An arginine flanked by glycines marks a loop at one edge of this binding site, offering both a positive charge and accessible backbone. It belongs to the target, an ABC transporter ATP-binding protein from Chloroflexota, and the binder was a nanobody. All structures here were modelled, and all effects on binding were computed from them rather than measured.

Target sequence: MALARALAPAPVVLLLDEPFSNLDAALRLAVRAEVRQLLRQGGVTALFVTHDQEEALFMGDRVAVMHAGRIEQIGTPEAVFHQPRTRFVAGFLGHADFVPGEATGRGVATPLGLLPQAAPLAAGTAVEIAVRPDDVALAAEEGGNGRILDRQFIGIAYIYRVGLADGSVVHSWQPHTVRLGVGTAVRASFRHEHPFACFVNGRAV

Starting nanobody: QVQLQESGGGLVQPGGSLRLSCAASGSISSFSVMGWYRQPPGKQREWVATIDNSDITDYADSVKGRFAISRDNAKNTVYLQMNDLKPEDTAVYYCNAWGSSGKSWGQGTQVTVSS

The predicted pose of the binder on its target:
């Protein structure tokens, strides 16, 4: 990467095309942090083009998500992550499972339970809900709605893959102190700690 | 694969009551949400009531206060108690279960409210 060479003439705007793609994973985080700090200290406006979602969220003051040559959404990293306007944006930023649901009078019926969140939708409308691993609670339960298919130890946590009775798969983050064996029957449910992004025909509602 | 069978429909006068049953061929505790729908003559199927595995319920505005959904996991059955029935409640009633492999709909049970 030639960042130092690009900054030497003190430009007003810097354009960076995939600037971290050639770094190994061990260096990438540290170099990203250094570059971000350098650009902020120098007051340089930078435009990053990247396919790395973590890089976009970390580096950008604003993020533009592009699909099929069009900008799907632009905003702060937090706004684009928490309020994705399309299914594409929700699936592009971070891991999301798209859980089917149906609008009711007060919320949305899903394989994970009744989501008690208001939506201005006619009852019976089919939706998809973006569910992230930290949104899914698990408890061991015979006769529950799911079964542990797999688990991945990541140090402070396990990421569980959970098969639901309808054939859907969701992921659930649990502290490393929660130990559910592969094949364990579970009750998987929403944690309800924030509103969930819901989509009709791929657009947020 | 779980099969659902509705029963308890019939002809009733306005103001009357009926209790619908939805028997499942297997355990209903594995379903996170179960519900009742109805299809009035010449109209599309519409949502009536929902119950989740924590017994939290929800109802369409048109039936709120008159209908009550419940479940009995020991009998693998979901019920719809329908009180103060009106002619506009005339429909084929279906139960449905979320969380089953493929959506299961029963044959339905006819409810007719007529003087």
């Amino acid at each position: 990467m030639a960042l130092a060479r690009a900054l030497a003439p003190a430009p007003v705007v810097l354009l960076l095309d995939e600037p971290f793609s050639n770094l190994d994973a061990a260096l990438r985080l540290a170099v990203r942090a250094e570059v971000r700090q350098l650009l902020r200290q120098g007051g340089v406006t930078a435009l990053f083009v990247t396919h790395d979602q973590e890089e976009a969220l970390f580096m950008g003051d604003r993020v533009a998500v592009m699909h099929a040559g069009r900008i799907e959404q632009i905003g702060t990293p937090e706004a684009v992550f928490h309020q994705p306007r399309t299914r594409f944006v929700a699936g592009f930023l971070g891991h999301a499972d798209f859980v089917p649901g149906e609008a009711t009078g007060r919320g949305v019926a899903t394989p994970l339970g009744l989501l008690p969140q208001a939506a201005p939708l006619a009852a019976g409308t089919a939706v998809e809900i973006a569910v992230r691993p930290d949104d899914v609670a698990l408890a061991a339960e015979e006769g529950g709605n799911g079964r542990i298919l797999d688990r991945q130890f990541i140090g402070i946590a396990y990421i569980y893959r959970v098969g639901l009775a309808d054939g859907s798969v969701v992921h659930s983050w649990q502290p490393h102190t929660v130990r559910l064996g592969v094949g364990t029957a579970v009750r998987a449910s929403f944690r309800h700690e924030h509103p969930f992004a819901c989509f009709v025909n791929g657009r947020a509602v | 694969q779980v099969q659902l069978q509705e029963s308890g429909g019939g002809l009733v006068q306005p103001g009357g009551s009926l209790r619908l049953s939805c028997a499942a061929s297997g355990s209903i505790s594995s379903f996170s949400v179960m519900g009742w729908y109805r299809q009035p003559p010449g109209k599309q199927r519409e949502w009536v009531a929902t119950i989740d595995n924590s017994d939290i319920t929800d109802y369409a505005d048109s039936v709120k206060g008159r209908f009550a959904i419940s479940r009995d996991n020991a009998k693998n059955t979901v019920y719809l108690q329908m009180n103060d029935l009106k002619p506009e409640d005339t429909a084929v009633y279906y139960c449905n279960a979320w969380g089953s492999s493929g959506k299961s709909w029963g044959q339905g049970t006819q409810v007719t409210v007529s003087s």

Numbering runs sequentially along each chain, without an antibody scheme. Each round mutated the parent, the best design up to that point, and was compared with it.

Round 1 tried S29->G/W98->N. In CDR1, S29 had hydrogen-bonded to target G143 and R187, while W98 in CDR3 lay against target P100, G101, E102 and A109. The pair was predicted to bind more weakly, and no reliable pose emerged. Losing the broad indole surface is a plausible cause, but so is losing the serine hydroxyl.

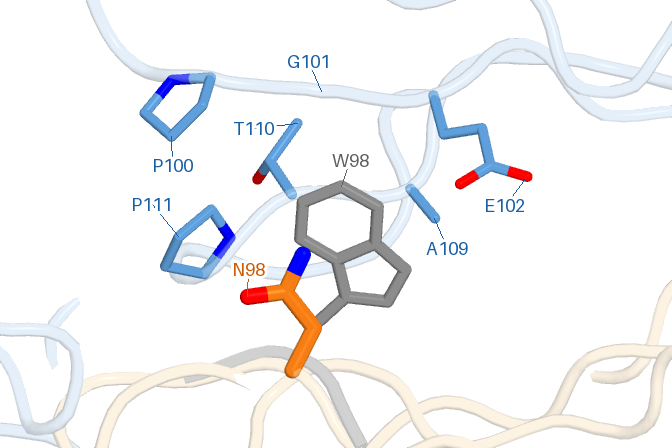
W98->N overlaid on the parent's pose near target P100, G101, E102 and A109, with the old side chain gray, the new one orange and target residues blue. These views use one predicted model apiece and draw its polar contacts as dashes; the text goes by what most predictions agree on, which may be fewer bonds.

Round 2 combined S32->N/T50->D. S32 in CDR1 had nestled against target P111 and L112, hydrogen-bonding to N145 and the P111 backbone; T50 in CDR2 only grazed target T104 and A109. The variant ranked worse, and its placement was uncertain. Asparagine may have been too large, or the aspartate may have been partly buried without a partner.

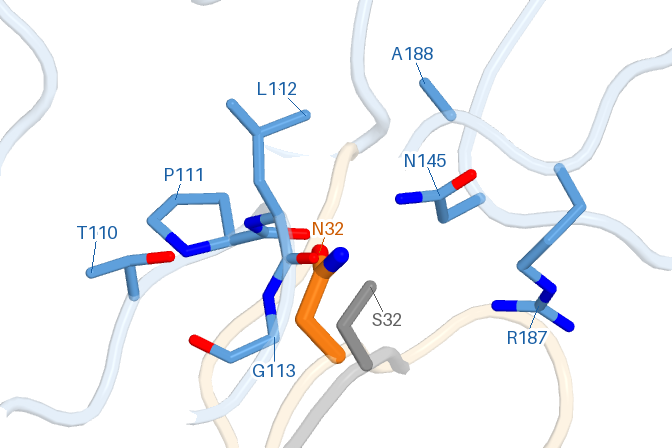
S32->N overlaid on the parent's pose near target P111, L112 and N145.

In round 3, G99->S changed a CDR3 glycine whose backbone hydrogen-bonded to that of target D166. This was predicted to be harmful. With no trustworthy pose, the cause stayed unclear, though a side chain could have shifted the loop's preferred shape.

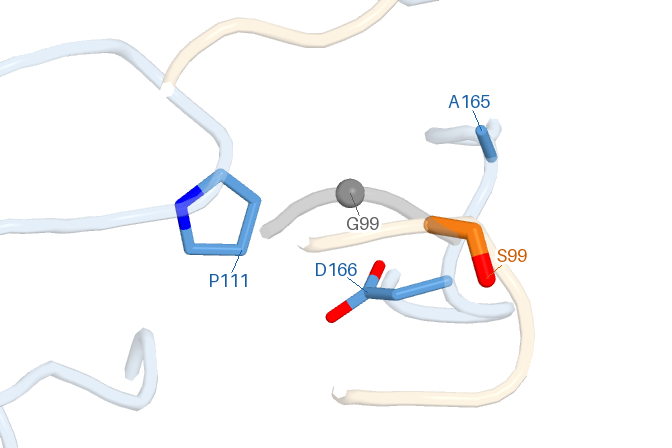
G99->S overlaid on the parent's pose near target A165 and D166.

Round 4 tested S32->G/K103->R, changing the serine beside target P111 and the CDR3 lysine that formed a salt bridge with target E102. Predicted binding was much stronger, and this design became the parent. R103 kept the salt bridge, while G32 gave up the serine's hydrogen bonds and merely brushed the target. Binder V33 gained contact with target L114, binder W98 reached T110, and the backbone of binder T57 bonded to R106. The interface may have settled more closely, or arginine's broad guanidinium may have suited the glutamate better; the pair did not separate these effects.

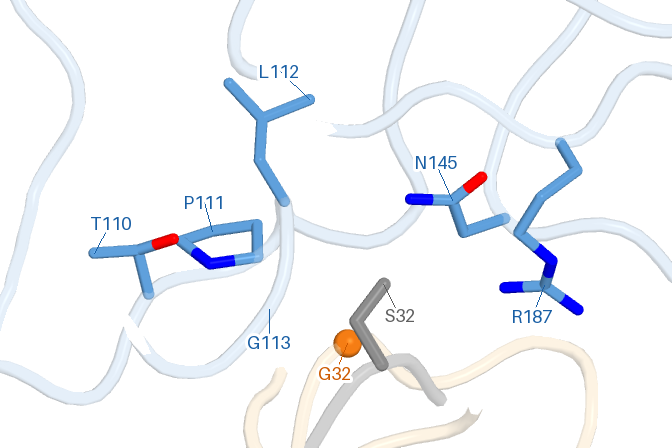
S32->G near target T110, P111, L112, G113 and N145.

Round 5 introduced G99->E, where the glycine now lightly touched target D166. The variant was predicted to bind far more weakly and could not be placed reliably. A carboxylate near an aspartate might be repelled, but no contacts were available to support that explanation.

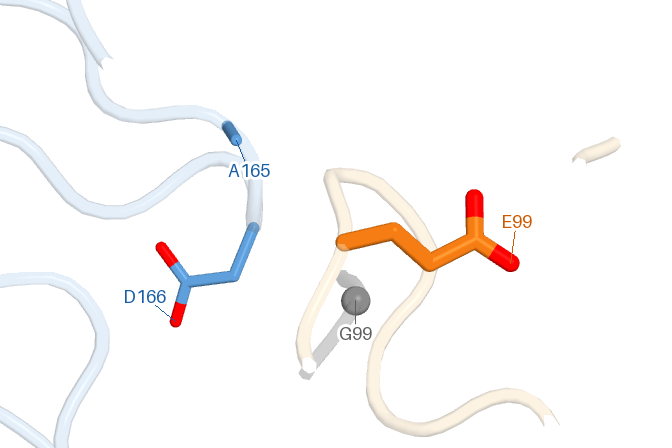
G99->E beside target A165 and D166.

Round 6 paired G32->K/W98->G. G32 had skimmed target T110, P111 and G113, and W98 had covered target P100 to E102, T110 and P111. The design ranked far worse, with no dependable pose. Removing the indole probably left a gap, and lysine may have crowded its neighbours.

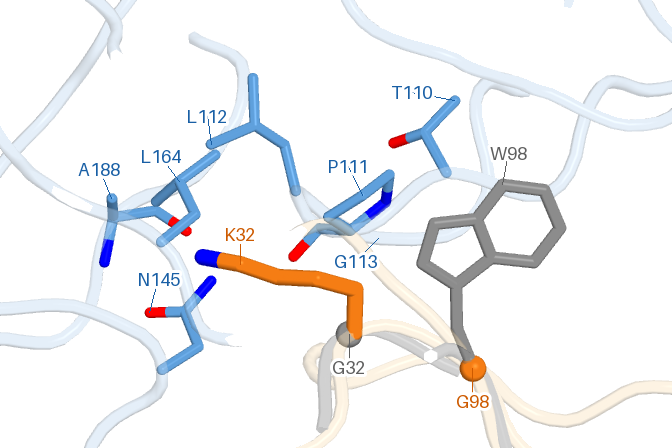
W98->G/G32->K overlaid on the parent's pose near target T110, P111, L112 and G113.

Round 7 made F31->P/T57->W. F31 in CDR1 sat at the fringe of target N145 and R187, and T57 in CDR2 made the backbone hydrogen bond to target R106. The mutations were predicted to destabilize the complex. Both new residues touched the target only faintly, the R106 bond disappeared, and binder S29 traded its bonds to G143 and R187 for contact with N145 and A165. Proline restricts the backbone and may have reshaped CDR1, although tryptophan could share the blame.

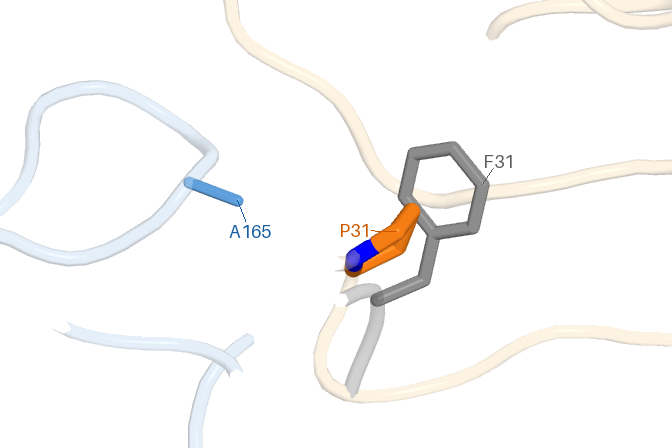
F31->P beside target A165.

In round 8, D52->W replaced a CDR2 aspartate that rested against target G113 and L114 and hydrogen-bonded to the L114 backbone. Predicted binding was far weaker, and the pose was unresolved. Tryptophan probably could neither fit this space nor reproduce the carboxylate's bond.

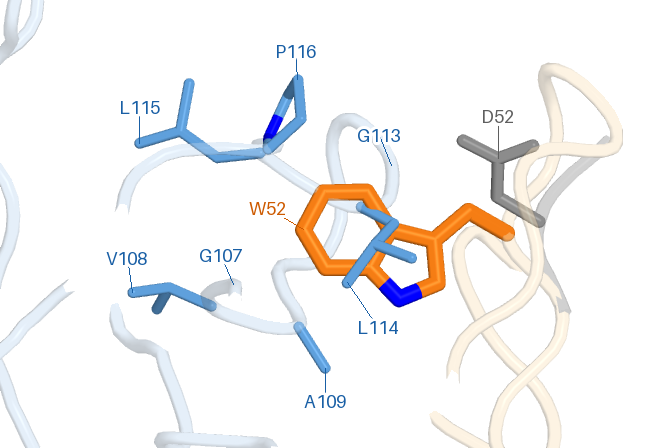
D52->W overlaid on the parent's pose near target A109, G113, L114 and P116.

Round 9 brought S30->D/F31->L into CDR1, where S30 had a backbone hydrogen bond with target G143 and F31 made only marginal contact. This ranked far worse and gave no reliable pose. The old contacts did not explain so large a loss; a change in loop shape is one possibility.

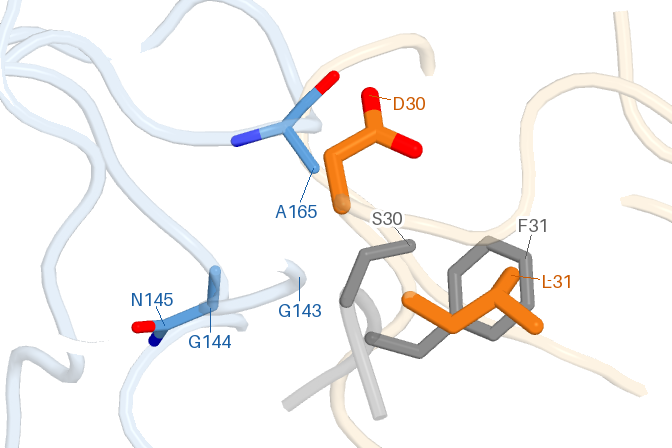
S30->D/F31->L overlaid on the parent's pose near target G143, G144, N145 and A165.

Round 10 tried S100->F at a CDR3 serine lying against target D166. The variant was predicted to bind more weakly. The phenylalanine lay against A165 instead, and that small alanine probably offered too little nonpolar surface to repay the lost contact.

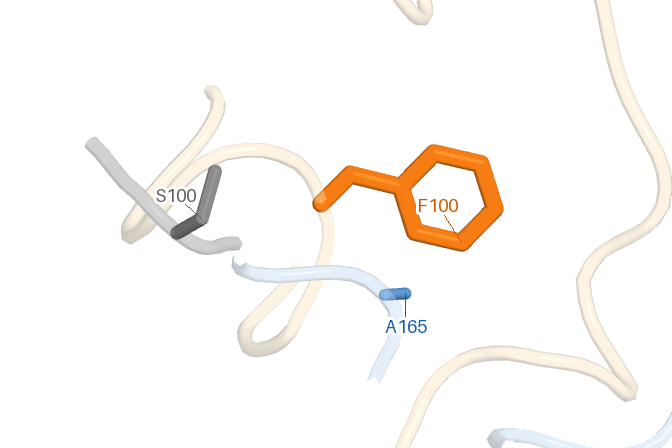
S100->F beside target A165, with the parent overlaid on the new pose.

Round 11 combined S30->T/S100->D, altering the serines next to target G143 and D166, respectively. The pair was predicted to destabilize the complex severely, and the binder's position was uncertain. The new aspartate may have repelled D166, or the branched threonine may have strained CDR1.

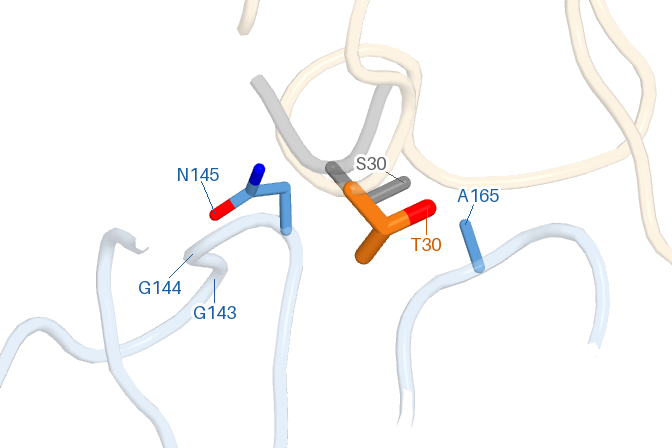
S30->T near target G143, G144, N145 and A165.

Round 12 tested D58->N in CDR2. D58 had formed a salt bridge with target R106 and hydrogen bonds to T104 and the backbone of G105, R106 and G107. Predicted binding was much weaker, with no credible pose. Asparagine has nearly the same shape, but it lacks the charge and swaps an acceptor oxygen for a donor, so this loop probably needs the carboxylate itself.

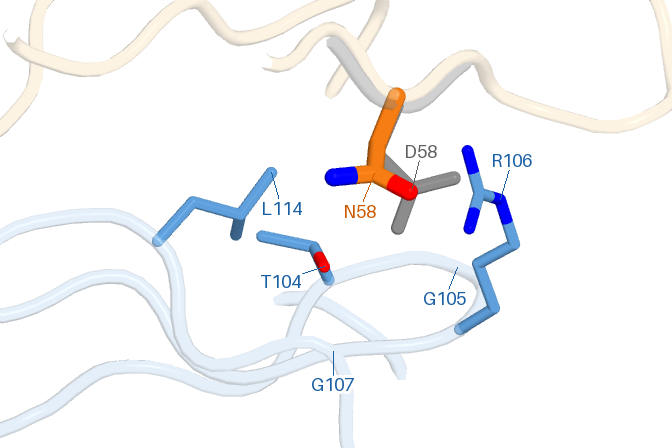
D58->N overlaid on the parent's pose near target T104, G105, R106 and G107.

In round 13, I56->L changed a CDR2 residue that just reached target L114. The mutation was predicted to be helpful and was carried forward. L56 sat against both L114 and P116, and binder W98 regained contact with A109. Leucine branches farther from the backbone than isoleucine, which likely put its methyl groups within reach of this nonpolar patch.

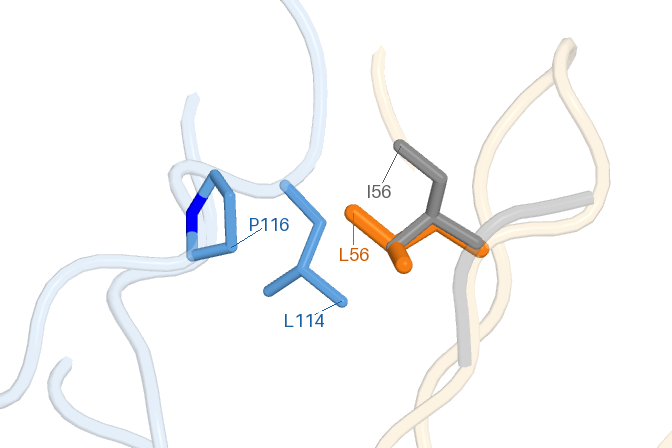
I56->L beside target L114 and P116.

Round 14 made S30->R/G32->S, at the serine bonded to the backbone of target G143 and the glycine skirting target T110 to G113. The design ranked about the same, so the parent stayed. R30 kept the backbone bond, and S32 recovered its hydrogen bonds to P111 and N145. Binder F31 gained contact with A165 while V33 lost L114, so gains and losses may have cancelled.

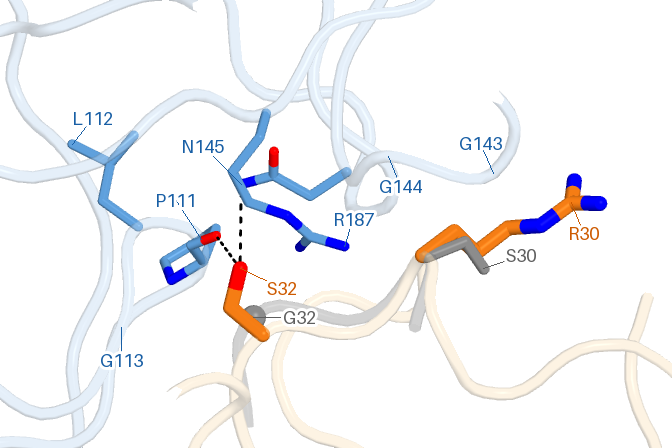
G32->S/S30->R near target P111, L112, G143 and N145.

Round 15 took S30->R alone, again at the backbone link to target G143. It was predicted to be harmless but no better, and was not kept. That link survived, presumably because it needs no particular side chain, although binder T57 lost its bond to R106. Together with round 14, this suggested that serine and glycine served similarly at position 32.

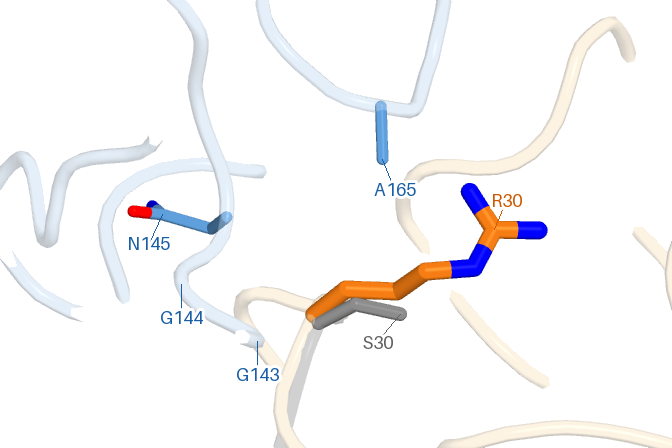
S30->R near target G143, G144, N145 and A165.

Round 16 joined S30->R/G99->E; in this parent, S30 and G99 made backbone hydrogen bonds with target G143 and D166, respectively. The pair was predicted to bind more tightly and became the parent. R30 held its bond, while E99 only brushed A165 and D166. Binder S100 formed a backbone bond with A165, F31 settled against that alanine, and V33 lost L114. Since G99->E had ranked far worse in round 5, simple charge repulsion could not be the whole story. Its effect apparently depended on R30, L56 or both, and the contacts did not reveal why.

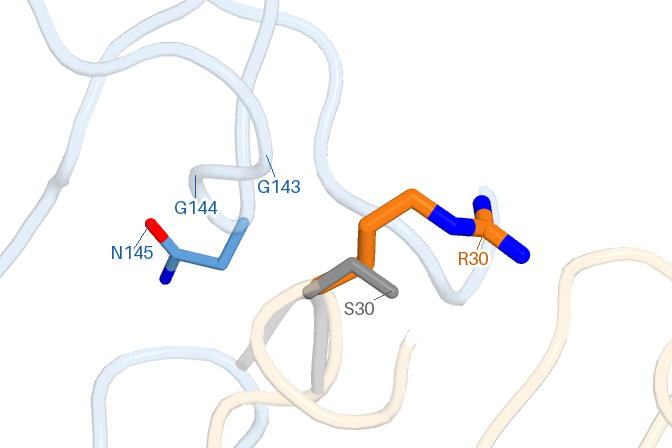
S30->R near target G143, G144 and N145.

That design was the best overall and ranked far better than the start, with a confidently modelled interface. It carried S30->R/S32->G/I56->L/G99->E/K103->R.

Final nanobody: QVQLQESGGGLVQPGGSLRLSCAASGSISRFGVMGWYRQPPGKQREWVATIDNSDLTDYADSVKGRFAISRDNAKNTVYLQMNDLKPEDTAVYYCNAWESSGRSWGQGTQVTVSS

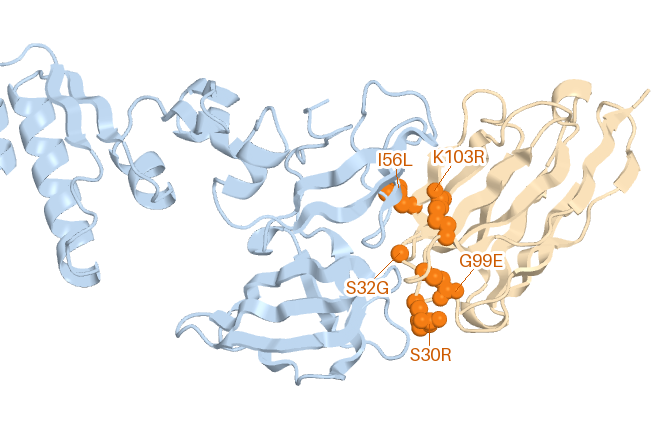
The final complex, with the target pale blue, the binder pale orange and the side chains that differ from the start as orange spheres.

Against this target, the predictions favor aspartate at binder position 58 for the R106 loop, and a compact hydrogen-bond acceptor at 52 for the L114 backbone. Leucine at 56 suits target L114 and P116. They also favor retaining W98 across target P100 to E102 and A109 to P111, and a positive residue at 103 facing E102 alongside binder Y37, although 98 and 103 were changed only in pairs. Binder positions 30, 57 and 100 bond through their backbones, so loop shape probably matters there, and position 32 appears best kept as glycine or serine. The predictions argue against neutralizing D58, adding aromatic bulk at 52 or 100, or introducing glutamate at 99 without the accompanying R30 and L56.